Designing a minibinder against a bacterial DUF3052 protein

A proline at the start of a helix marks this site on a bacterial DUF3052 domain-containing protein, with an aspartate just before it and a β-strand alongside. The starting design, a 73-residue helical minibinder, met this surface with its first two helices. The effect of every mutation was inferred from predicted complexes, so structures and outcomes alike were computed rather than measured.

Target: MGTSQKSGDRPTGGKGPAGPAHDLEPGQVVQELGWDSDVDEDLREQIESAIEGELIEDSVDAVDVVVLWWRDDDGDVGDGLMDALTDLTDDGRIWLLTPKVGRDNYVDPADIAEAAATAGLAMTSTIAVSGDWSASKLVRTKGARR

Starting binder: NNEEESEEEARELYAELVEYFSENMEEIKDERNKKIFMGMFELMVKAKQAGLLDKEIVKLFKEMAERFLEALQ

Folding the sequences together gives this model.
């Protein structure tokens, strides 16, 4: 790996361009959908710390970011994305969290990309979050922003 | 049989390559380079959707991704 990594980056729990929490700022409204007992509690705590607030479940007027947990046995991921779009602002984005490839209830990135396109979204990042979860950043495409 | 084993091996290689992209995406700090790397991932996904990812094609994508990351040294 040809990197310019300095010793200070590795392997810290410090701030880096990692995960959904690093895409967040204090005061943003983040809705959590699809919660179940298998979620990554450390990530949830990082998100709440980054926004300096709590994740919300309820429908509200304007959501800056939706964190959507989805497993293959939850159904069609496109249905989850439609739910996530309900209160999302024009400039908002979705972080879709799915079980990592190779695990039960894995969601194929090809299915995610297809469902996103149908919903007017584009996948702009895919990252490993933990030993159990992957995250896909989905943003509105042309004309989908208001 | 051999056909079923080959298809299963291709699925396993694809899964490994998906993980490779996701594990290395964060290591790329330059936004232009990250977009290029993400573009490789998107191309692989489109090839998968088109039914074009056999075992040999997946290996070519992996080599391309590996060489790209090496070039960023």
């Amino acid at each position: 790996m040809g990197t310019s990594q300095k010793s200070g980056d590795r392997p810290t729990g410090g701030k880096g361009p990692a995960g959904p929490a690093h895409d967040l700022e204090p005061g943003q409204v983040v809705q959590e959908l699809g919660w179940d007992s298998d979620v990554d509690e450390d990530l949830r705590e990082q998100i709440e710390s980054a926004i300096e607030g709590e994740l919300i479940e309820d429908s509200v007027d304007a959501v800056d970011v939706v964190v959507l947990w989805w497993r293959d046995d939850d159904g069609d991921v496109g249905d989850g994305l439609m739910d996530a779009l309900t209160d999302l602002t024009d400039d908002g984005r979705i972080w879709l969290l799915t079980p990592k490839v190779g695990r039960d209830n894995y969601v194929d990135p090809a299915d995610i990309a297809e469902a996103a396109a149908t919903a007017g979204l584009a996948m702009t990042s895919t990252i490993a979050v933990s030993g159990d979860w992957s995250a896909s950043k989905l943003v509105r495409t042309k004309g989908a922003r208001r | 049989n051999n056909e079923e084993e080959s298809e299963e091996e291709a699925r396993e290689l694809y899964a490994e390559l998906v993980e490779y992209f996701s594990e290395n995406m964060e290591e790329i700090k330059d936004e232009r380079n990250k977009k290029i790397f993400m573009g490789m991932f998107e191309l692989m996904v489109k090839a998968k959707q088109a039914g074009l990812l056999d075992k040999e094609i997946v290996k070519l994508f992996k080599e391309m991704a590996e060489r790209f990351l090496e070039a960023l040294q």

1. E26Q+M38L. Binder Glu26 lay against target Ala18 and Ile127, while Met38 stretched along the target strand from Met123 to Thr126. The pair was predicted to destabilize the complex severely. Gln26 kept only Ile127, and Leu38 only Met123 and Thr124. A branched leucine may follow the strand less well than a flexible methionine, though either mutation could have been responsible.

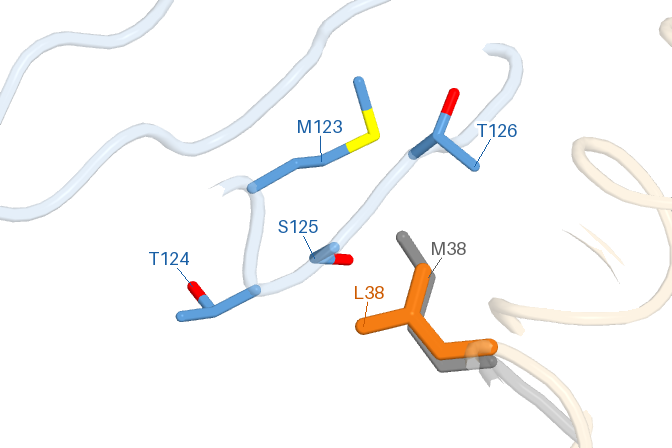
M38L beside target Met123 to Thr126, with the old side chain gray, the new one orange and target residues blue. Dashes in these pictures mark polar contacts in a single prediction; a bond that most other predictions lack is treated as absent in the text.

2. N24G+K48R. Binder Asn24 had no steady partner, and Lys48 formed a salt bridge with target Asp108. The variant ranked far worse. Arg48 kept the bridge and reached target Ala110, but the pose shifted, separating binder Ser22 from target Ala128 and binder Met25 from target Ile127. Glycine may have loosened the first helix, or the bulkier arginine may have displaced the binder.

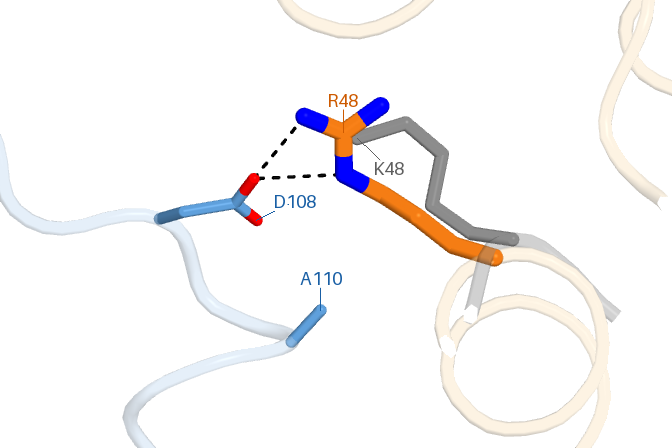
K48R with target Asp108 and Ala110.

3. K48L. Leucine replaced the binder lysine that paired with target Asp108. The predicted loss was large, and the binder could no longer be placed with confidence. Leucine offers a carboxylate neither charge nor hydrogen bonds, which suggests that the salt bridge helped to anchor the complex.

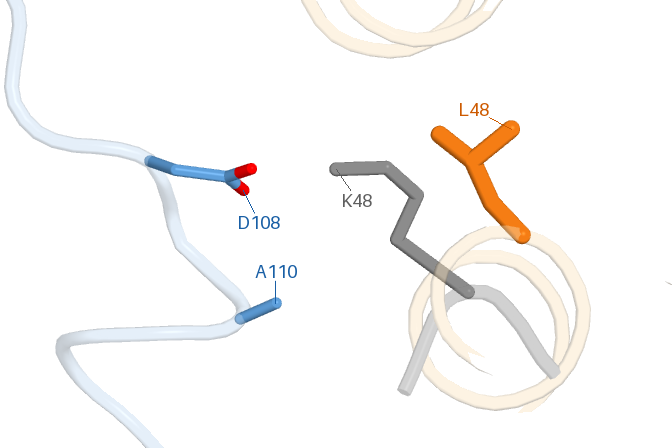
K48L laid onto the earlier design's pose, near target Asp108 and Ala110.

4. Q49M+E70S. Binder Gln49 hydrogen-bonded to the backbone of target Ala110, whereas Glu70, in the third helix, had no regular contact. The combination was predicted to be neutral, and the starting design remained the current lead. Met49 rested against target Ala110 and Glu114, perhaps making up in packing for the lost hydrogen bond. Ser70 stayed clear of the target.

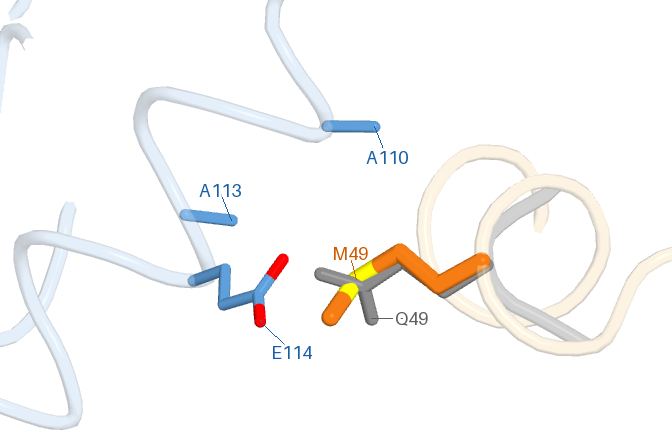
Q49M with target Ala110, Ala113 and Glu114.

5. S22L. Binder Ser22 sat against target Ile127 and Ala128, with a backbone-to-backbone hydrogen bond to the latter. The calculation strongly disfavored leucine. The binder took a different pose, with Leu22 against target Met123 and Thr126. A branched, nonpolar side chain was probably a poor match for this strand edge and its exposed polar groups.

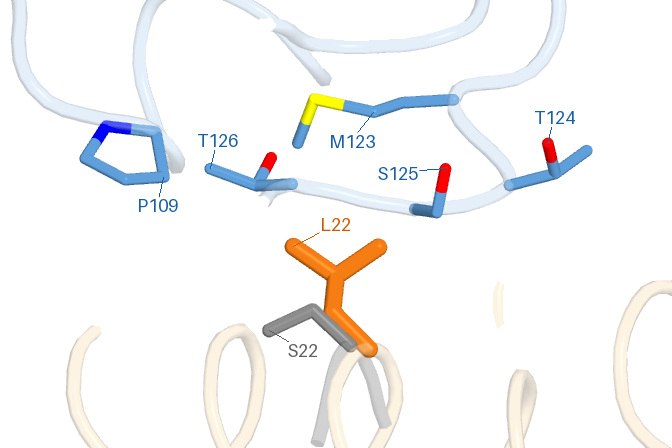
S22L near target Pro109 and Met123 to Thr126, with the old binder laid onto the new pose.

6. A15L+K29V. Binder Ala15 touched target Val101, and Lys29, in a loop, touched target Pro17. This variant ranked better and became the current lead. Leu15 reached both Val101 and Tyr106 of the target, binder Arg11 gained a hydrogen bond to that tyrosine, and Val29 had no lasting contact. Fuller coverage of a hydrophobic patch is the plausible explanation, although A15L was never tested alone.

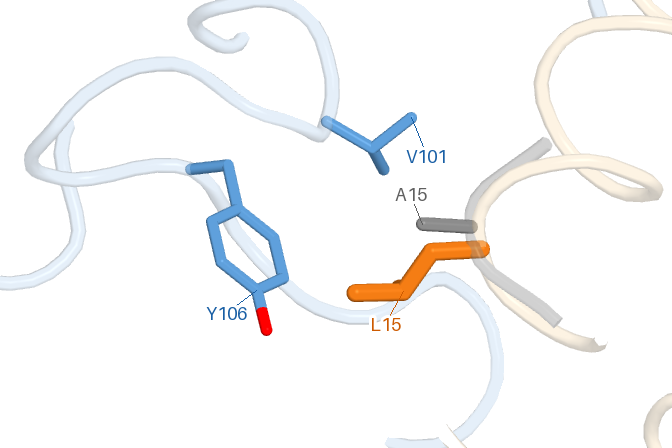
A15L with target Val101 and Tyr106.

7. E23D+E26K. In the current lead, binder Glu23 grazed target Lys100 and Ala128, while Glu26 lay on target Ile127 and hydrogen-bonded to the backbone of target Gly19. The pair was predicted to be highly deleterious. The binder docked differently, with Lys26 against target Asp79 and Asp23 without a stable partner. Reversing the charge at position 26 may have favored this other arrangement.

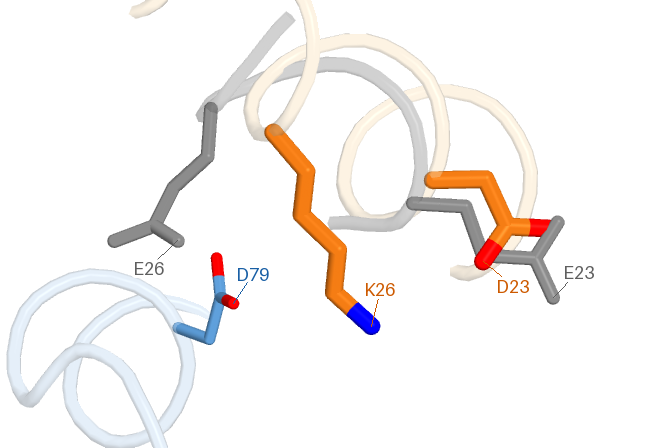
E23D+E26K with target Asp79, the old binder laid onto the new pose.

8. S22Q. Glutamine replaced the binder serine beside target Ile127 and Ala128. It was predicted to stabilize the complex and was carried forward. Gln22 preserved the serine's contacts, including the backbone hydrogen bond, and added both packing and a hydrogen bond with target Thr126, although binder Gln49 lost its packing against target Ala110. There was evidently room for a larger residue, and an unbranched chain with a polar tip seems to have suited the strand better than leucine did.

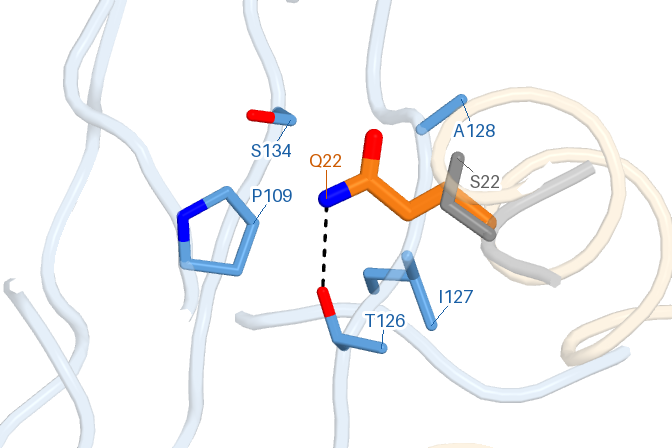
S22Q with target Pro109, Thr126 to Ala128, and Ser134.

9. Q22E+F41Y. Binder Gln22 hydrogen-bonded to target Thr126, and Phe41 packed against that threonine and target Pro109. The result was a predicted loss. Glu22 exchanged the Thr126 hydrogen bond for one to target Ser134, Tyr41 lost Pro109, and binder Gln49 moved from the backbone of target Ala110 toward Glu114. Partly burying a carboxylate could have been costly, but this trial could not separate the two mutations.

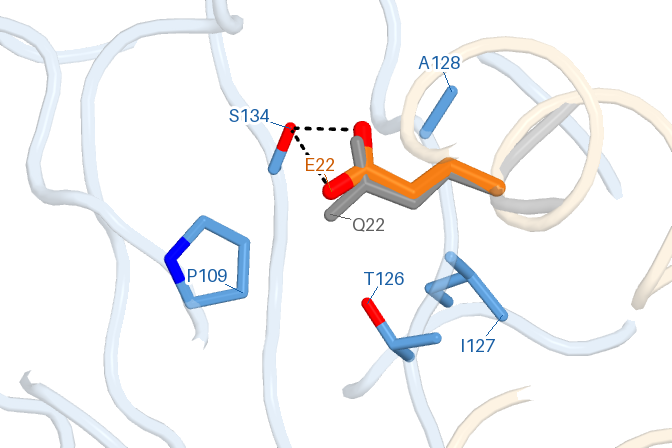
Q22E with target Pro109, Thr126 to Ala128, and Ser134.

10. E26Y+M38S. Binder Glu26 contacted target Pro17 and Ile127, and Met38 still covered target Met123 to Thr126. The variant ranked far below the current lead. Tyr26 kept Ile127 and picked up Pro11, Gly14 and Gly16 in the target's glycine-rich N-terminal segment, while Ser38 hardly reached the strand. Contacts with such a presumably mobile segment may have been poor compensation for the methionine's packing.

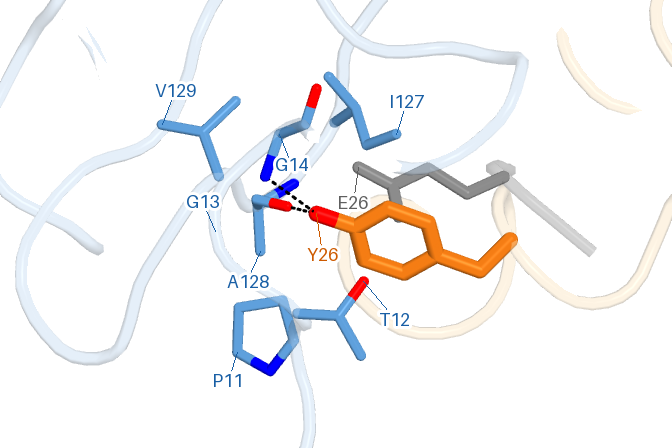
E26Y with target Pro11 to Gly14 and Ile127 to Val129.

11. E23L+F41L. Binder Glu23 formed a salt bridge with target Lys100 in the current lead, and Phe41 lay on target Pro109 and Thr126. These mutations were strongly disfavored. Leu23 touched target Ala128 instead of the lysine, and Leu41 merely brushed Thr126. Binder Val18 and Lys48 also lost their packing with target Val101 and Ala110, respectively. Removing the aromatic ring probably left the center of the interface underfilled, and the missing charge may have contributed.

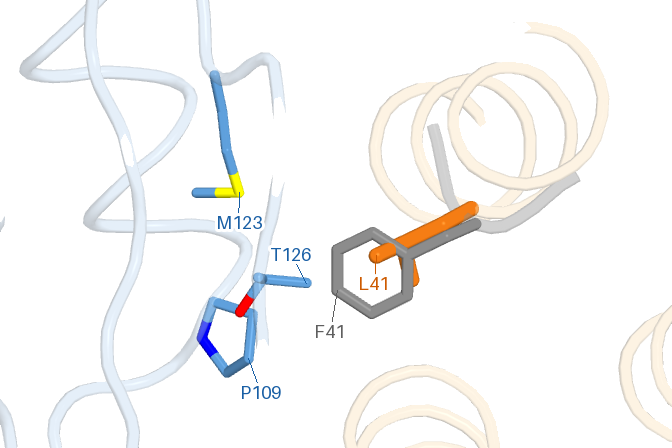
F41L with target Pro109, Met123 and Thr126.

12. E23R+E26D. Binder Glu23 was again the partner of target Lys100, with Glu26 against target Pro17 and Ile127. The ranking was essentially unchanged, so the current lead stood. Arg23 only skimmed target Ala128, and Asp26 packed against target Ala18 and Ile127. The Lys100 bridge thus looked dispensable, pointing to F41L as the likelier cause of the previous trial's loss.

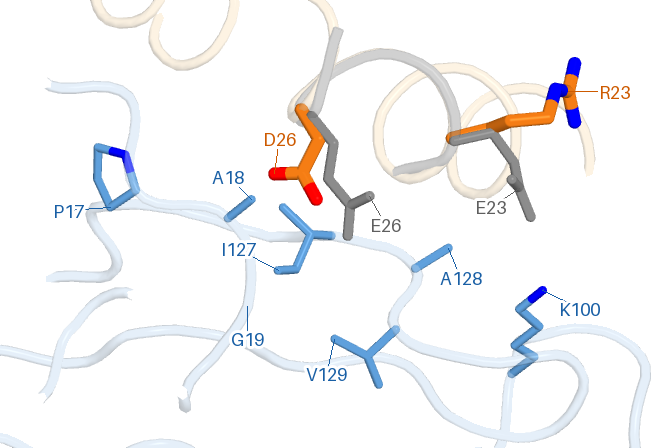
E23R+E26D with target Pro17 to Gly19, Lys100, and Ile127 to Val129.

13. V45L+Q49S. Binder Val45 touched target Ala110, and Gln49 hydrogen-bonded to the backbone of the same residue. The pair was predicted to be beneficial and became the current lead. Leu45 covered both Pro109 and Ala110 of the target, Ser49 hydrogen-bonded to target Glu114, and binder Phe41 gained target Met123. The longer leucine and shorter serine may have seated the second helix more snugly, though their separate contributions were unknown.

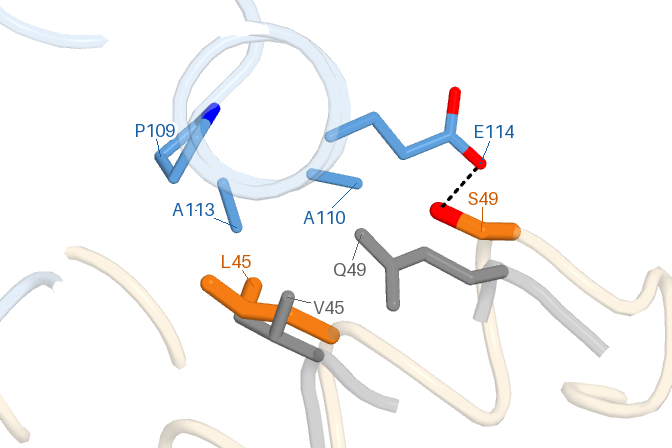
V45L+Q49S with target Pro109, Ala110, Ala113 and Glu114.

14. V18Q. Binder Val18 nestled against target Val101 and Pro109. Glutamine brought a large predicted loss. It kept Pro109 and hydrogen-bonded to target Tyr106 but gave up Val101, while binder Gln22 and Phe41 lost their packing with target Ala128 and Met123, respectively. A new hydrogen bond apparently could not pay for putting a long polar side chain into a compact nonpolar space.

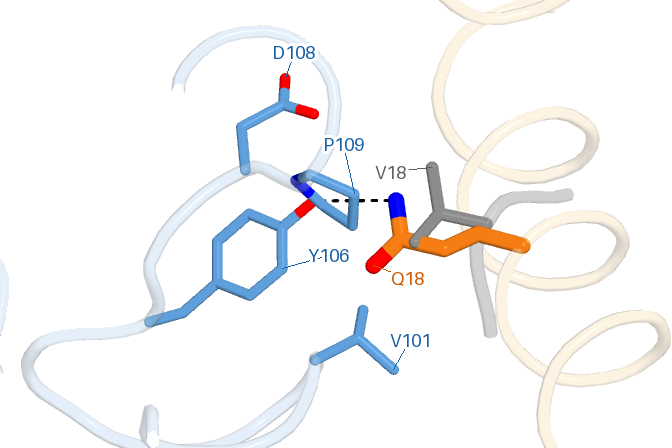
V18Q with target Val101, Tyr106, Asp108 and Pro109.

15. E23D+F41Y. Binder Glu23 by now only grazed target Ala128, while Phe41 contacted target Pro109, Met123 and Thr126. The calculation showed no real preference, and neither mutation was kept. Asp23 remained peripheral, and Tyr41 retained Met123 and Thr126 but not Pro109. The tolerance of E23D here made E26K the likelier source of the loss in trial 7.

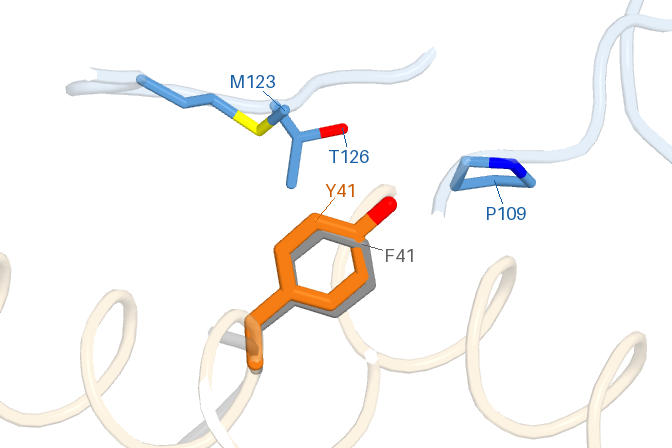
F41Y with target Pro109, Met123 and Thr126.

16. F41Y. Tyrosine alone replaced the binder phenylalanine lying against target Pro109, Met123 and Thr126. It was predicted to be neutral and was not adopted. The ring again lost Pro109, while binder Tyr14 gained a hydrogen bond to the backbone of target Ala110 and binder Leu45 reached target Ala113. Either aromatic residue seemed to serve, which implicated Q22E in trial 9, although that trial used an earlier lead.

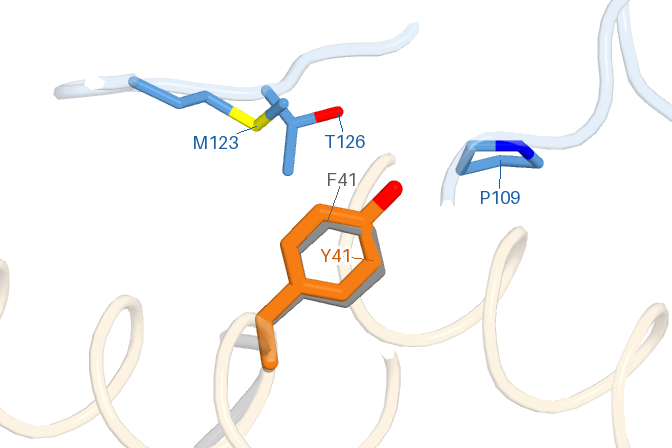
F41Y as a single mutation, with target Pro109, Met123 and Thr126.

The best design came from trial 13 and carried A15L+S22Q+K29V+V45L+Q49S. It ranked far better than the start, and its interface was predicted with confidence.

Final binder: NNEEESEEEARELYLELVEYFQENMEEIVDERNKKIFMGMFELMLKAKSAGLLDKEIVKLFKEMAERFLEALQ

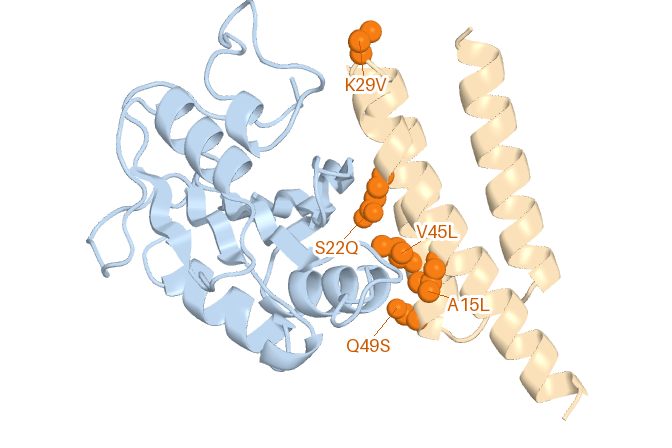
The whole final complex, with the target pale blue, the binder pale orange and the side chains that differ from the start as orange spheres.

For this target, the predictions favored nonpolar cover over Val101, Tyr106, Pro109 and Ala110, supplied by binder Leu15, Val18 and Leu45. Along the target strand from Met123 to Ala128, they favored a neutral, polar glutamine at binder position 22 and an aromatic ring at 41, with Met25 and Met38 adding packing. Target Asp108 was best served by binder Lys48, supported by a hydrogen bond from Tyr14. At the edges, binder Arg11 and Ser49 hydrogen-bonded to target Tyr106 and Glu114, respectively, while binder position 23 appeared permissive.

The clearest substitutions to avoid, each strongly disfavored on its own, were glutamine at binder position 18 and leucine at 22 or 48. On the less certain evidence of paired mutations, the predictions also favored keeping methionine at 38 and an acidic residue at 26, and avoiding glutamate at 22, leucine at 41, and the combination of glycine at 24 with arginine at 48.